User: One target lysine stands out in this site, because the binder meets both its backbone and its side chain. The target is a bacterial insertion element IS402-like domain-containing protein, and the binder is a 77-residue minibinder.

Target: MTRKAYDTDLTDQEWAHLESYFSKHRTYKWSKRELVNATLYITKTGCQWRMLPHDFPPYPTVWSFFRRAKESGLWDTILTELVKKSD

Starting binder: SKLFIFLLLLFLNGNFRIIGADSDDSDDESSMSALRAARKNAKKSKKKMRKFLRKKFPDFSDKKIDKIVKKIVKFLQ

Predicted starting complex, target first:
């Protein structure tokens, strides 16, 4: 089951690099991959949260996910590790 | 790679006051507002991006920093 594809969607390879940084509690209604996809969409387009296409998770859910990851320093951790490993 | 640039933009968005010099009243909206301001004012934002990247990654050469900044600006269009 797939939604409309966007240019900002993670590839399987990109998701594999990120998967371990996110919680393994998979009882959530919304996949972490889709929450990250929505975050990337908003980052690229610069749209308001309320303008997030409805084929992504609900924007309040994406907003809460983004904020929790920001407050915990998760985005900084991921960026630092990927930058250190990139040429 | 697309992922590296997206994560850098997410990080910069989380530190919204580094790129967007204009003040914002809403915390949650001001993170995305800072990114939108950077899109509109790319020339001023390049200087702030270089400053941030040199501070964050002091081991990177100026050439590498400039390459990253150019990629971010091109990605933001």
């Amino acid at each position: 089951m797939t939604r409309k594809a966007y240019d900002t969607d993670l590839t399987d390879q990109e998701w594999a690099h990120l998967e371990s940084y996110f919680s393994k509690h998979r009882t959530y209604k919304w996949s972490k991959r889709e929450l990250v996809n929505a975050t990337l969409y908003i980052t690229k387009t610069g749209c308001q949260w309320r303008m997030l296409p409805h084929d992504f998770p609900p924007y309040p859910t994406v907003w809460s996910f983004f904020r929790r990851a920001k407050e915990s320093g998760l985005w900084d951790t991921i960026l630092t590790e990927l930058v250190k490993k990139s040429d | 790679s697309k992922l590296f640039i997206f994560l850098l933009l997410l990080f910069l968005n989380g530190n919204f006051r580094i790129i967007g010099a204009d003040s914002d009243d809403s915390d949650d909206e001001s993170s995305m507002s800072a990114l939108r301001a950077a899109r509109k004012n790319a020339k001023k934002s390049k200087k702030k991006m270089r400053k941030f990247l040199r501070k964050k990654f002091p081991d990177f050469s100026d050439k590498k920093i400039d390459k990253i900044v150019k990629k971010i600006v091109k990605f933001l269009q």

How should I read the results?

Expert: Every structure and outcome here is a model's prediction, and none is measured. Each candidate is compared with the reference, the best design so far. Mutations are in the binder, and the residues they touch, such as that lysine, Lys44, are the target's unless I say otherwise.

User: Binder Lys64, in helix 4, grazes Ser86 and Asp87. Does lysine 64 to arginine reduce affinity?

Expert: No, predicted affinity stays about the same. The arginine rests against Asp87, but keeping the positive charge and adding reach seems to gain little.

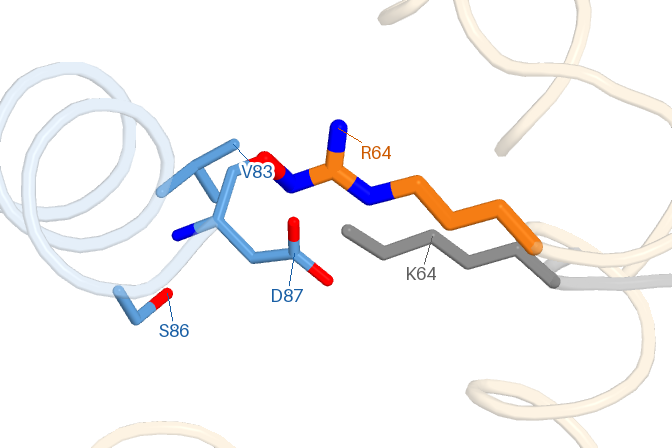
Lysine 64 to arginine near target Val83, Ser86 and Asp87, with the old side chain gray, the new one orange and the target's residues blue. Only one of the repeated predictions is pictured each time, with dashes for its possible hydrogen bonds; only those that persist from model to model count as bonds in the text.

User: Binder Arg39, in helix 2, hydrogen-bonds to the Lys44 backbone. What's the outcome of arginine 39 to lysine?

Expert: No meaningful shift is predicted. The lysine only brushes Lys44, while binder Lys2 gains a salt bridge to Glu14. The arginine's hydrogen bond appears dispensable here.

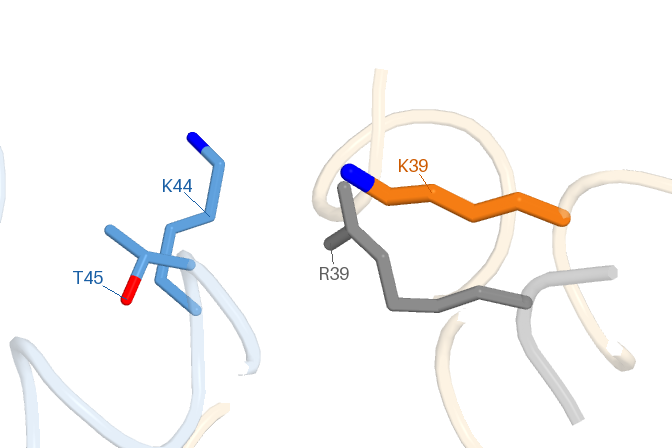
Arginine 39 to lysine, with target Lys44 and Thr45.

User: Binder Phe4, in helix 1, lies against Leu79 and Val83. If I order phenylalanine 4 to isoleucine, should it bind better or worse?

Expert: Neither, it's predicted to be about the same. Isoleucine touches Leu82 instead, probably exchanging one hydrophobic contact for a comparable one.

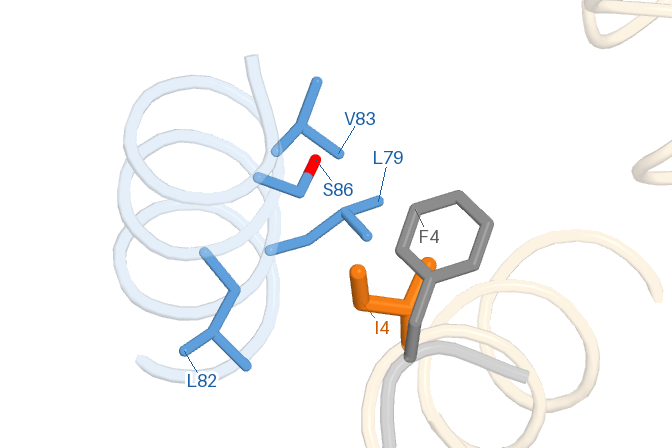
Phenylalanine 4 to isoleucine, with target Leu79, Leu82 and Val83.

User: Binder Glu29, in a loop, just reaches Trp49. Is glutamate 29 to alanine deleterious?

Expert: No, it is neutral in the prediction. The pose shifts and alanine makes no lasting contact, suggesting that the glutamate contributes little at this stage.

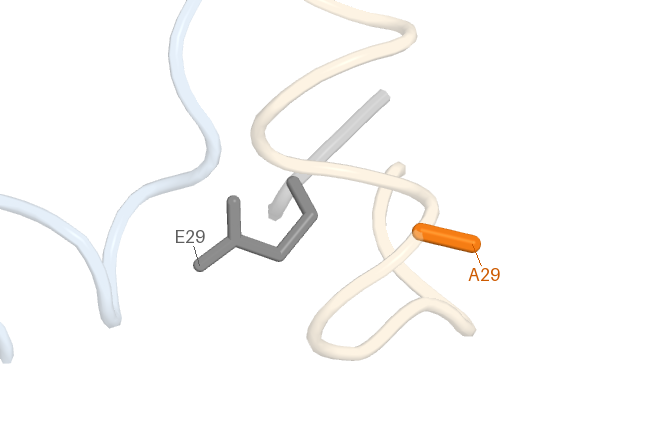
Glutamate 29 to alanine, with the old binder overlaid on the new pose and no target residue near enough to draw.

User: Binder Leu35, in helix 2, sits against Thr43. Give me a call on leucine 35 to tryptophan: keep, cut or indifferent?

Expert: Indifferent; computed binding is flat. The ring only skims Ile42, Thr43 and Gly46, so its bulk apparently finds no pocket to fill.

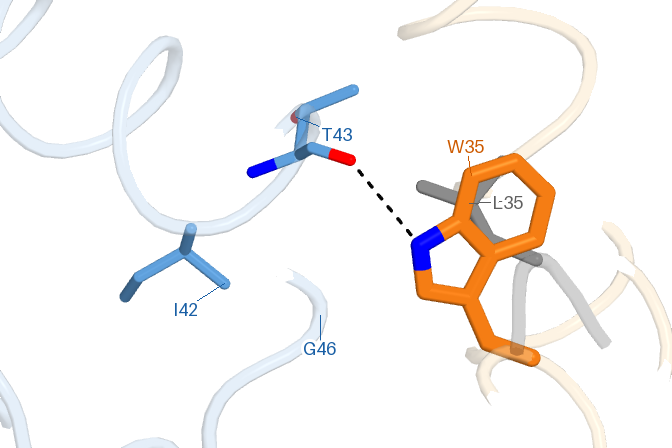
Leucine 35 to tryptophan, with target Ile42, Thr43 and Gly46.

User: Binder Gly14, in helix 1, makes faint contact with Lys70. Does glycine 14 to glutamate reduce affinity?

Expert: No, predicted affinity is essentially unchanged. Glutamate forms a salt bridge with Lys70, but such a pair may only repay the cost of displacing water from both charges.

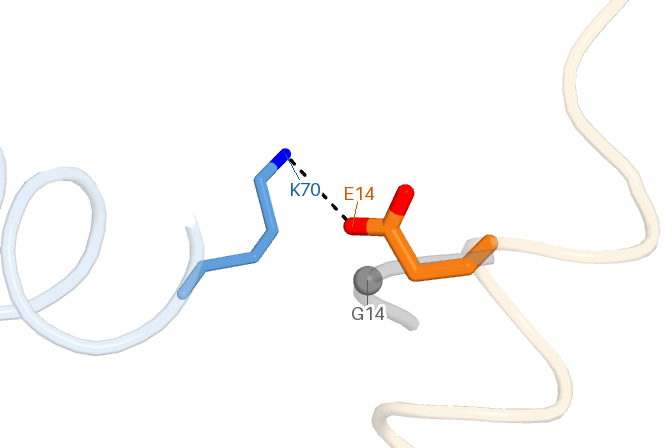
Glycine 14 to glutamate, with target Lys70.

User: The reference is still the starting design, with binder Leu35 against Thr43. What's the outcome of leucine 35 to threonine?

Expert: A predicted improvement, making this the new reference. The pose shifts, and threonine hydrogen-bonds to the Thr43 backbone while nestling against Lys44 and Gly46. Where a target helix ends, backbone groups lack partners, so a small hydroxyl-bearing side chain plausibly suits it better than leucine or tryptophan.

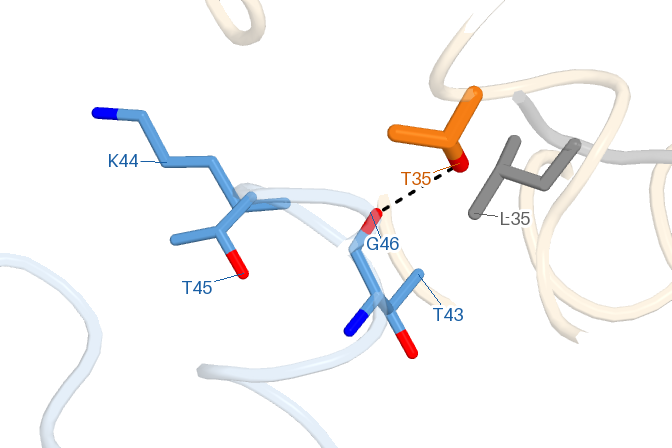
Leucine 35 to threonine, with target Thr43, Lys44, Thr45 and Gly46.

User: Binder Leu9, in helix 1, also contacts Thr43. Would a leucine 9 to glutamate candidate bind better or worse?

Expert: Worse; predicted binding drops. The modelled complex is too uncertain for its contacts to be read. Putting a charge where leucine covers Thr43 may be costly, but that is a guess.

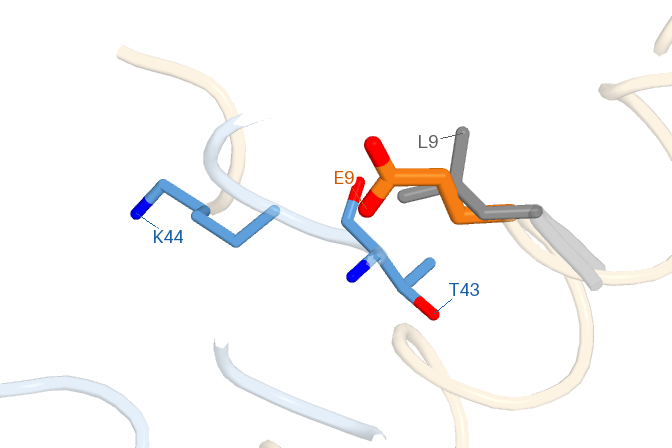
Leucine 9 to glutamate, with target Thr43 and Lys44.

User: In this reference, the backbone of binder Gly14 hydrogen-bonds to Lys70. Is glycine 14 to isoleucine deleterious?

Expert: No, it is predicted to be advantageous, and it joins Thr35 in the reference. Isoleucine leans on Phe66 and Lys70. It probably extends the helix's hydrophobic face to an aromatic ring that neither glycine nor glutamate engages.

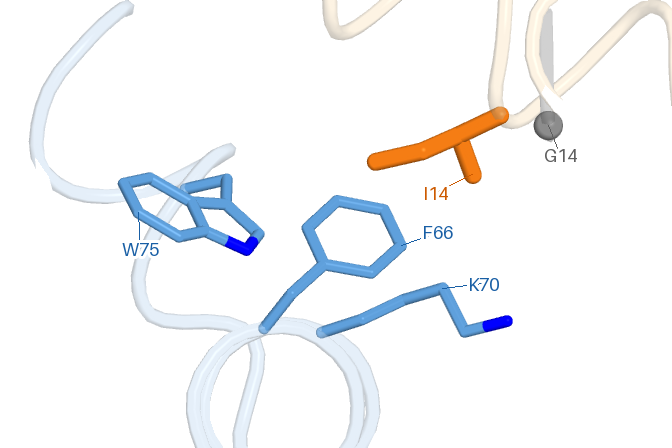
Glycine 14 to isoleucine, with target Phe66, Lys70 and Trp75.

User: Next door, binder Asn13 lightly touches Thr43. Keep, cut or indifferent on asparagine 13 to aspartate?

Expert: Cut; predicted binding worsens sharply. Aspartate has no stable target contact, and binder Phe6 moves from Thr39 and Thr43 to Thr8 and Lys44. Those changes don't explain so large a drop, though an unpaired charge beside the hydrophobic interface might.

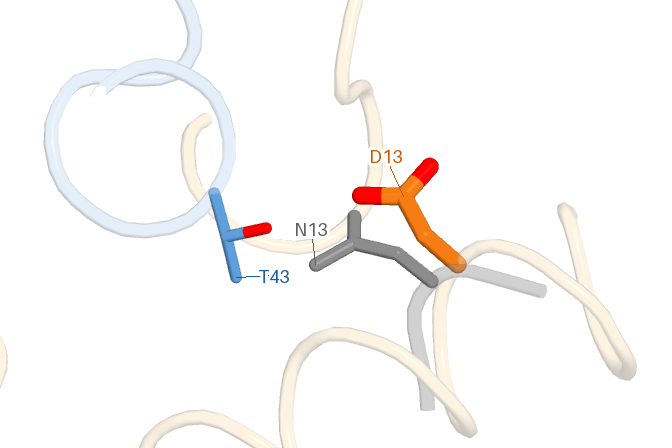
Asparagine 13 to aspartate, with target Thr43.

User: Binder Phe6, in helix 1, rests on Thr39, Leu40 and Thr43. Does phenylalanine 6 to glutamine reduce affinity?

Expert: No, it raises predicted affinity and is carried forward. Glutamine stays against Leu40 and hydrogen-bonds to the backbone of Thr8, in a target loop. Binder Lys2 also regains a hydrogen bond to the Asp7 backbone. This edge likely favors a side chain with a nonpolar stem and a polar tip.

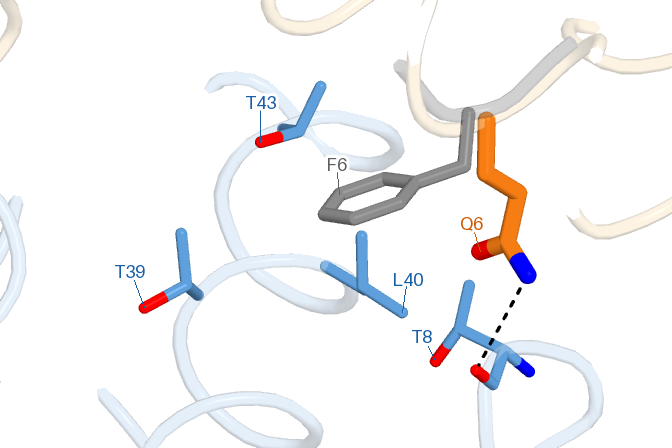
Phenylalanine 6 to glutamine, with target Thr8, Thr39, Leu40 and Thr43.

User: Binder Leu8, in the same helix, contacts Leu79. What's the outcome of leucine 8 to alanine?

Expert: An improvement in computed binding, so the reference takes it too. Alanine hardly reaches Leu79, but binder Lys56 gains hydrogen bonds to Thr80 and the Asp76 backbone. Removing bulk may let the surrounding helices settle more comfortably, although the contacts don't establish the cause.

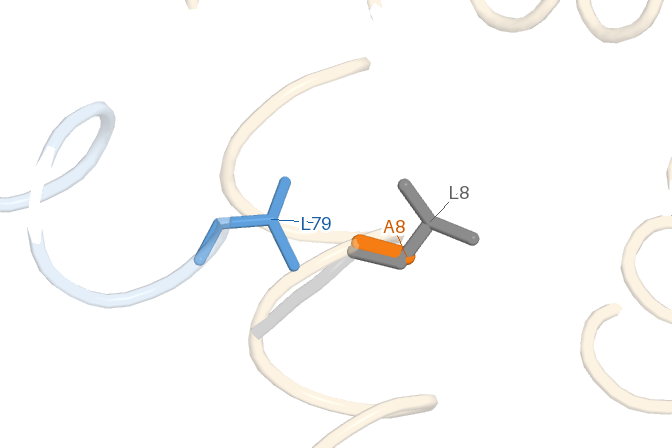
Leucine 8 to alanine, with target Leu79.

User: Binder Lys56, in helix 3, makes those hydrogen bonds and touches Leu79. Should I expect lysine 56 to alanine to bind better or worse?

Expert: Neither, the prediction is about level. Alanine loses the lysine's contacts, while binder Phe11 picks up Asp76. Those hydrogen bonds therefore seem inessential, and are unlikely to account alone for the gain from Ala8.

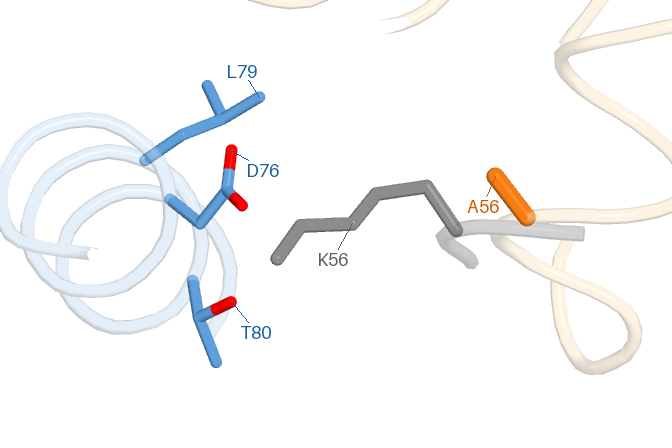
Lysine 56 to alanine, with target Asp76, Leu79 and Thr80.

User: Binder Asp28, in a loop, now grazes Trp49 and Arg50. Is aspartate 28 to glutamate deleterious?

Expert: No, it is predicted to be neutral. The longer side chain reaches Trp63, but a contact from a presumably flexible loop may add little.

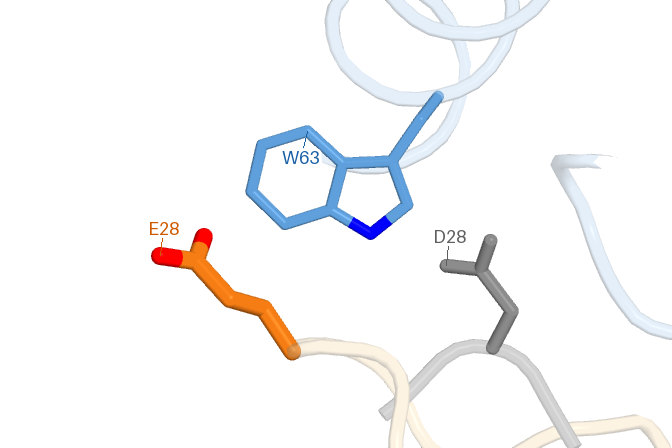
Aspartate 28 to glutamate near target Trp63, with the old binder overlaid on the new pose.

User: The reference retains binder Lys56 against Asp76, Leu79 and Thr80. Keep, cut or indifferent on lysine 56 to threonine?

Expert: Cut; computed binding worsens. Threonine loses the same target contacts as alanine, so that loss doesn't explain the difference. Its branching close to the backbone suits helices poorly and may disturb helix 3.

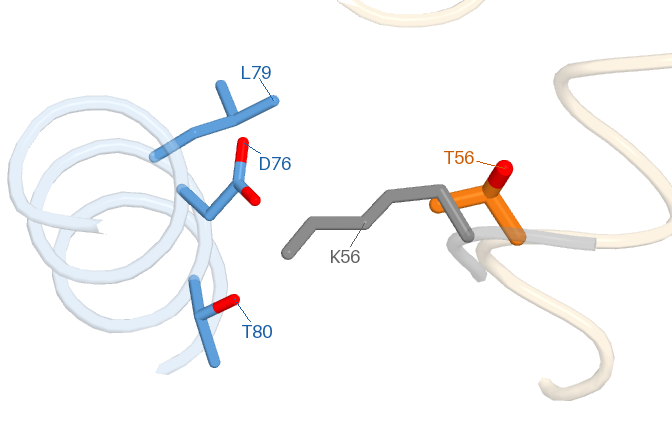
Lysine 56 to threonine, with target Asp76, Leu79 and Thr80.

User: Binder Phe4 still lies against Leu79 and Val83. Does phenylalanine 4 to leucine reduce affinity?

Expert: No, it leaves predicted affinity about where it is. Leucine keeps only the Val83 contact. Together with the isoleucine result, this suggests the patch needs no aromatic ring.

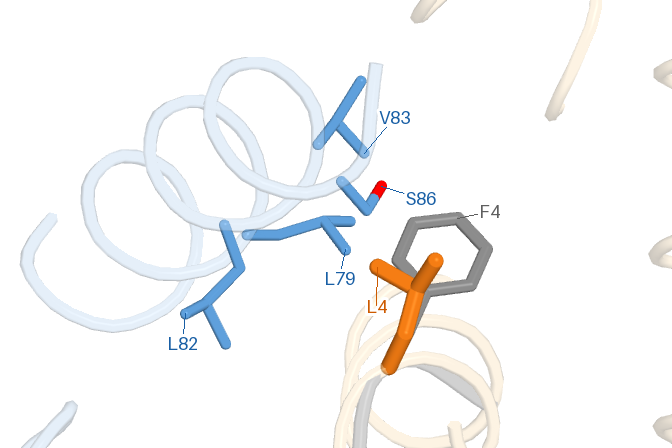
Phenylalanine 4 to leucine, with target Leu79, Leu82 and Val83.

User: Binder Arg39 now hydrogen-bonds to the backbones of Lys44 and Thr45. What's the outcome of arginine 39 to lysine in this reference?

Expert: No meaningful shift in predicted binding. This time lysine preserves those hydrogen bonds, so either long, positively charged donor seems to serve.

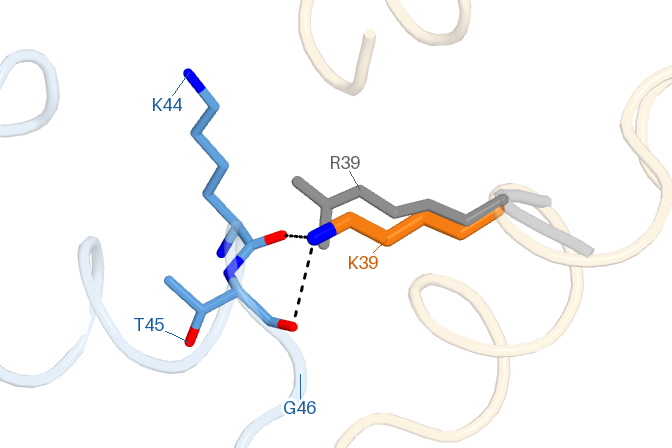
Arginine 39 to lysine, with target Lys44, Thr45 and Gly46.

User: Which design is best overall?

Expert: The one combining leucine 35 to threonine, glycine 14 to isoleucine, phenylalanine 6 to glutamine and leucine 8 to alanine. It is predicted to bind far better than the start, and its interface is modelled with confidence.

Final binder: SKLFIQLALLFLNINFRIIGADSDDSDDESSMSATRAARKNAKKSKKKMRKFLRKKFPDFSDKKIDKIVKKIVKFLQ

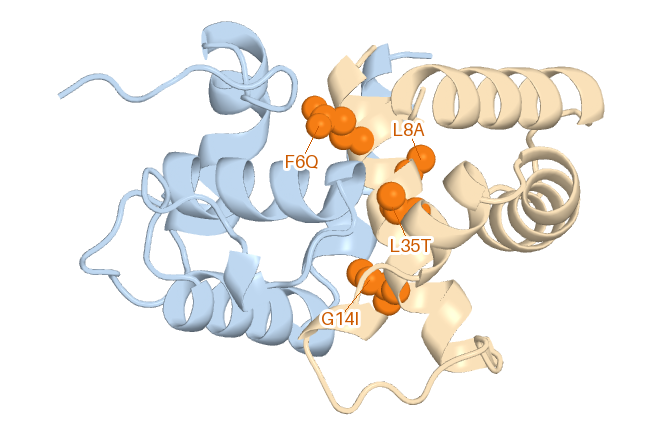
The final complex, with the target pale blue, the binder pale orange and the side chains that differ from the start as orange spheres.

User: What does this target want from a binder?

Expert: The predictions favor a hydrophobic face on helix 1, with polar groups where the target offers backbone. Binder Leu3 covers target Leu18 and Leu82, binder Phe4 meets Leu79 and Val83, and binder Leu9 covers Thr43. Binder Leu10 and Ile14 lie against target Phe66 and Trp75, while binder Met32 reaches Ile42 and Trp49. Of these binder positions, only 4, 9 and 14 are tested by mutation: 4 accepts phenylalanine, isoleucine or leucine, and 14 does better with isoleucine than with a salt bridge.

For the target's backbone, the predictions favor glutamine at binder position 6 facing Thr8, threonine at 35 facing Thr43, and arginine or lysine at 39 facing Lys44 and Thr45. Position 8 does better small, and extra bulk at 35 brings nothing. They argue against threonine at 56, glutamate at 9, where the structure is uncertain, and above all aspartate at 13.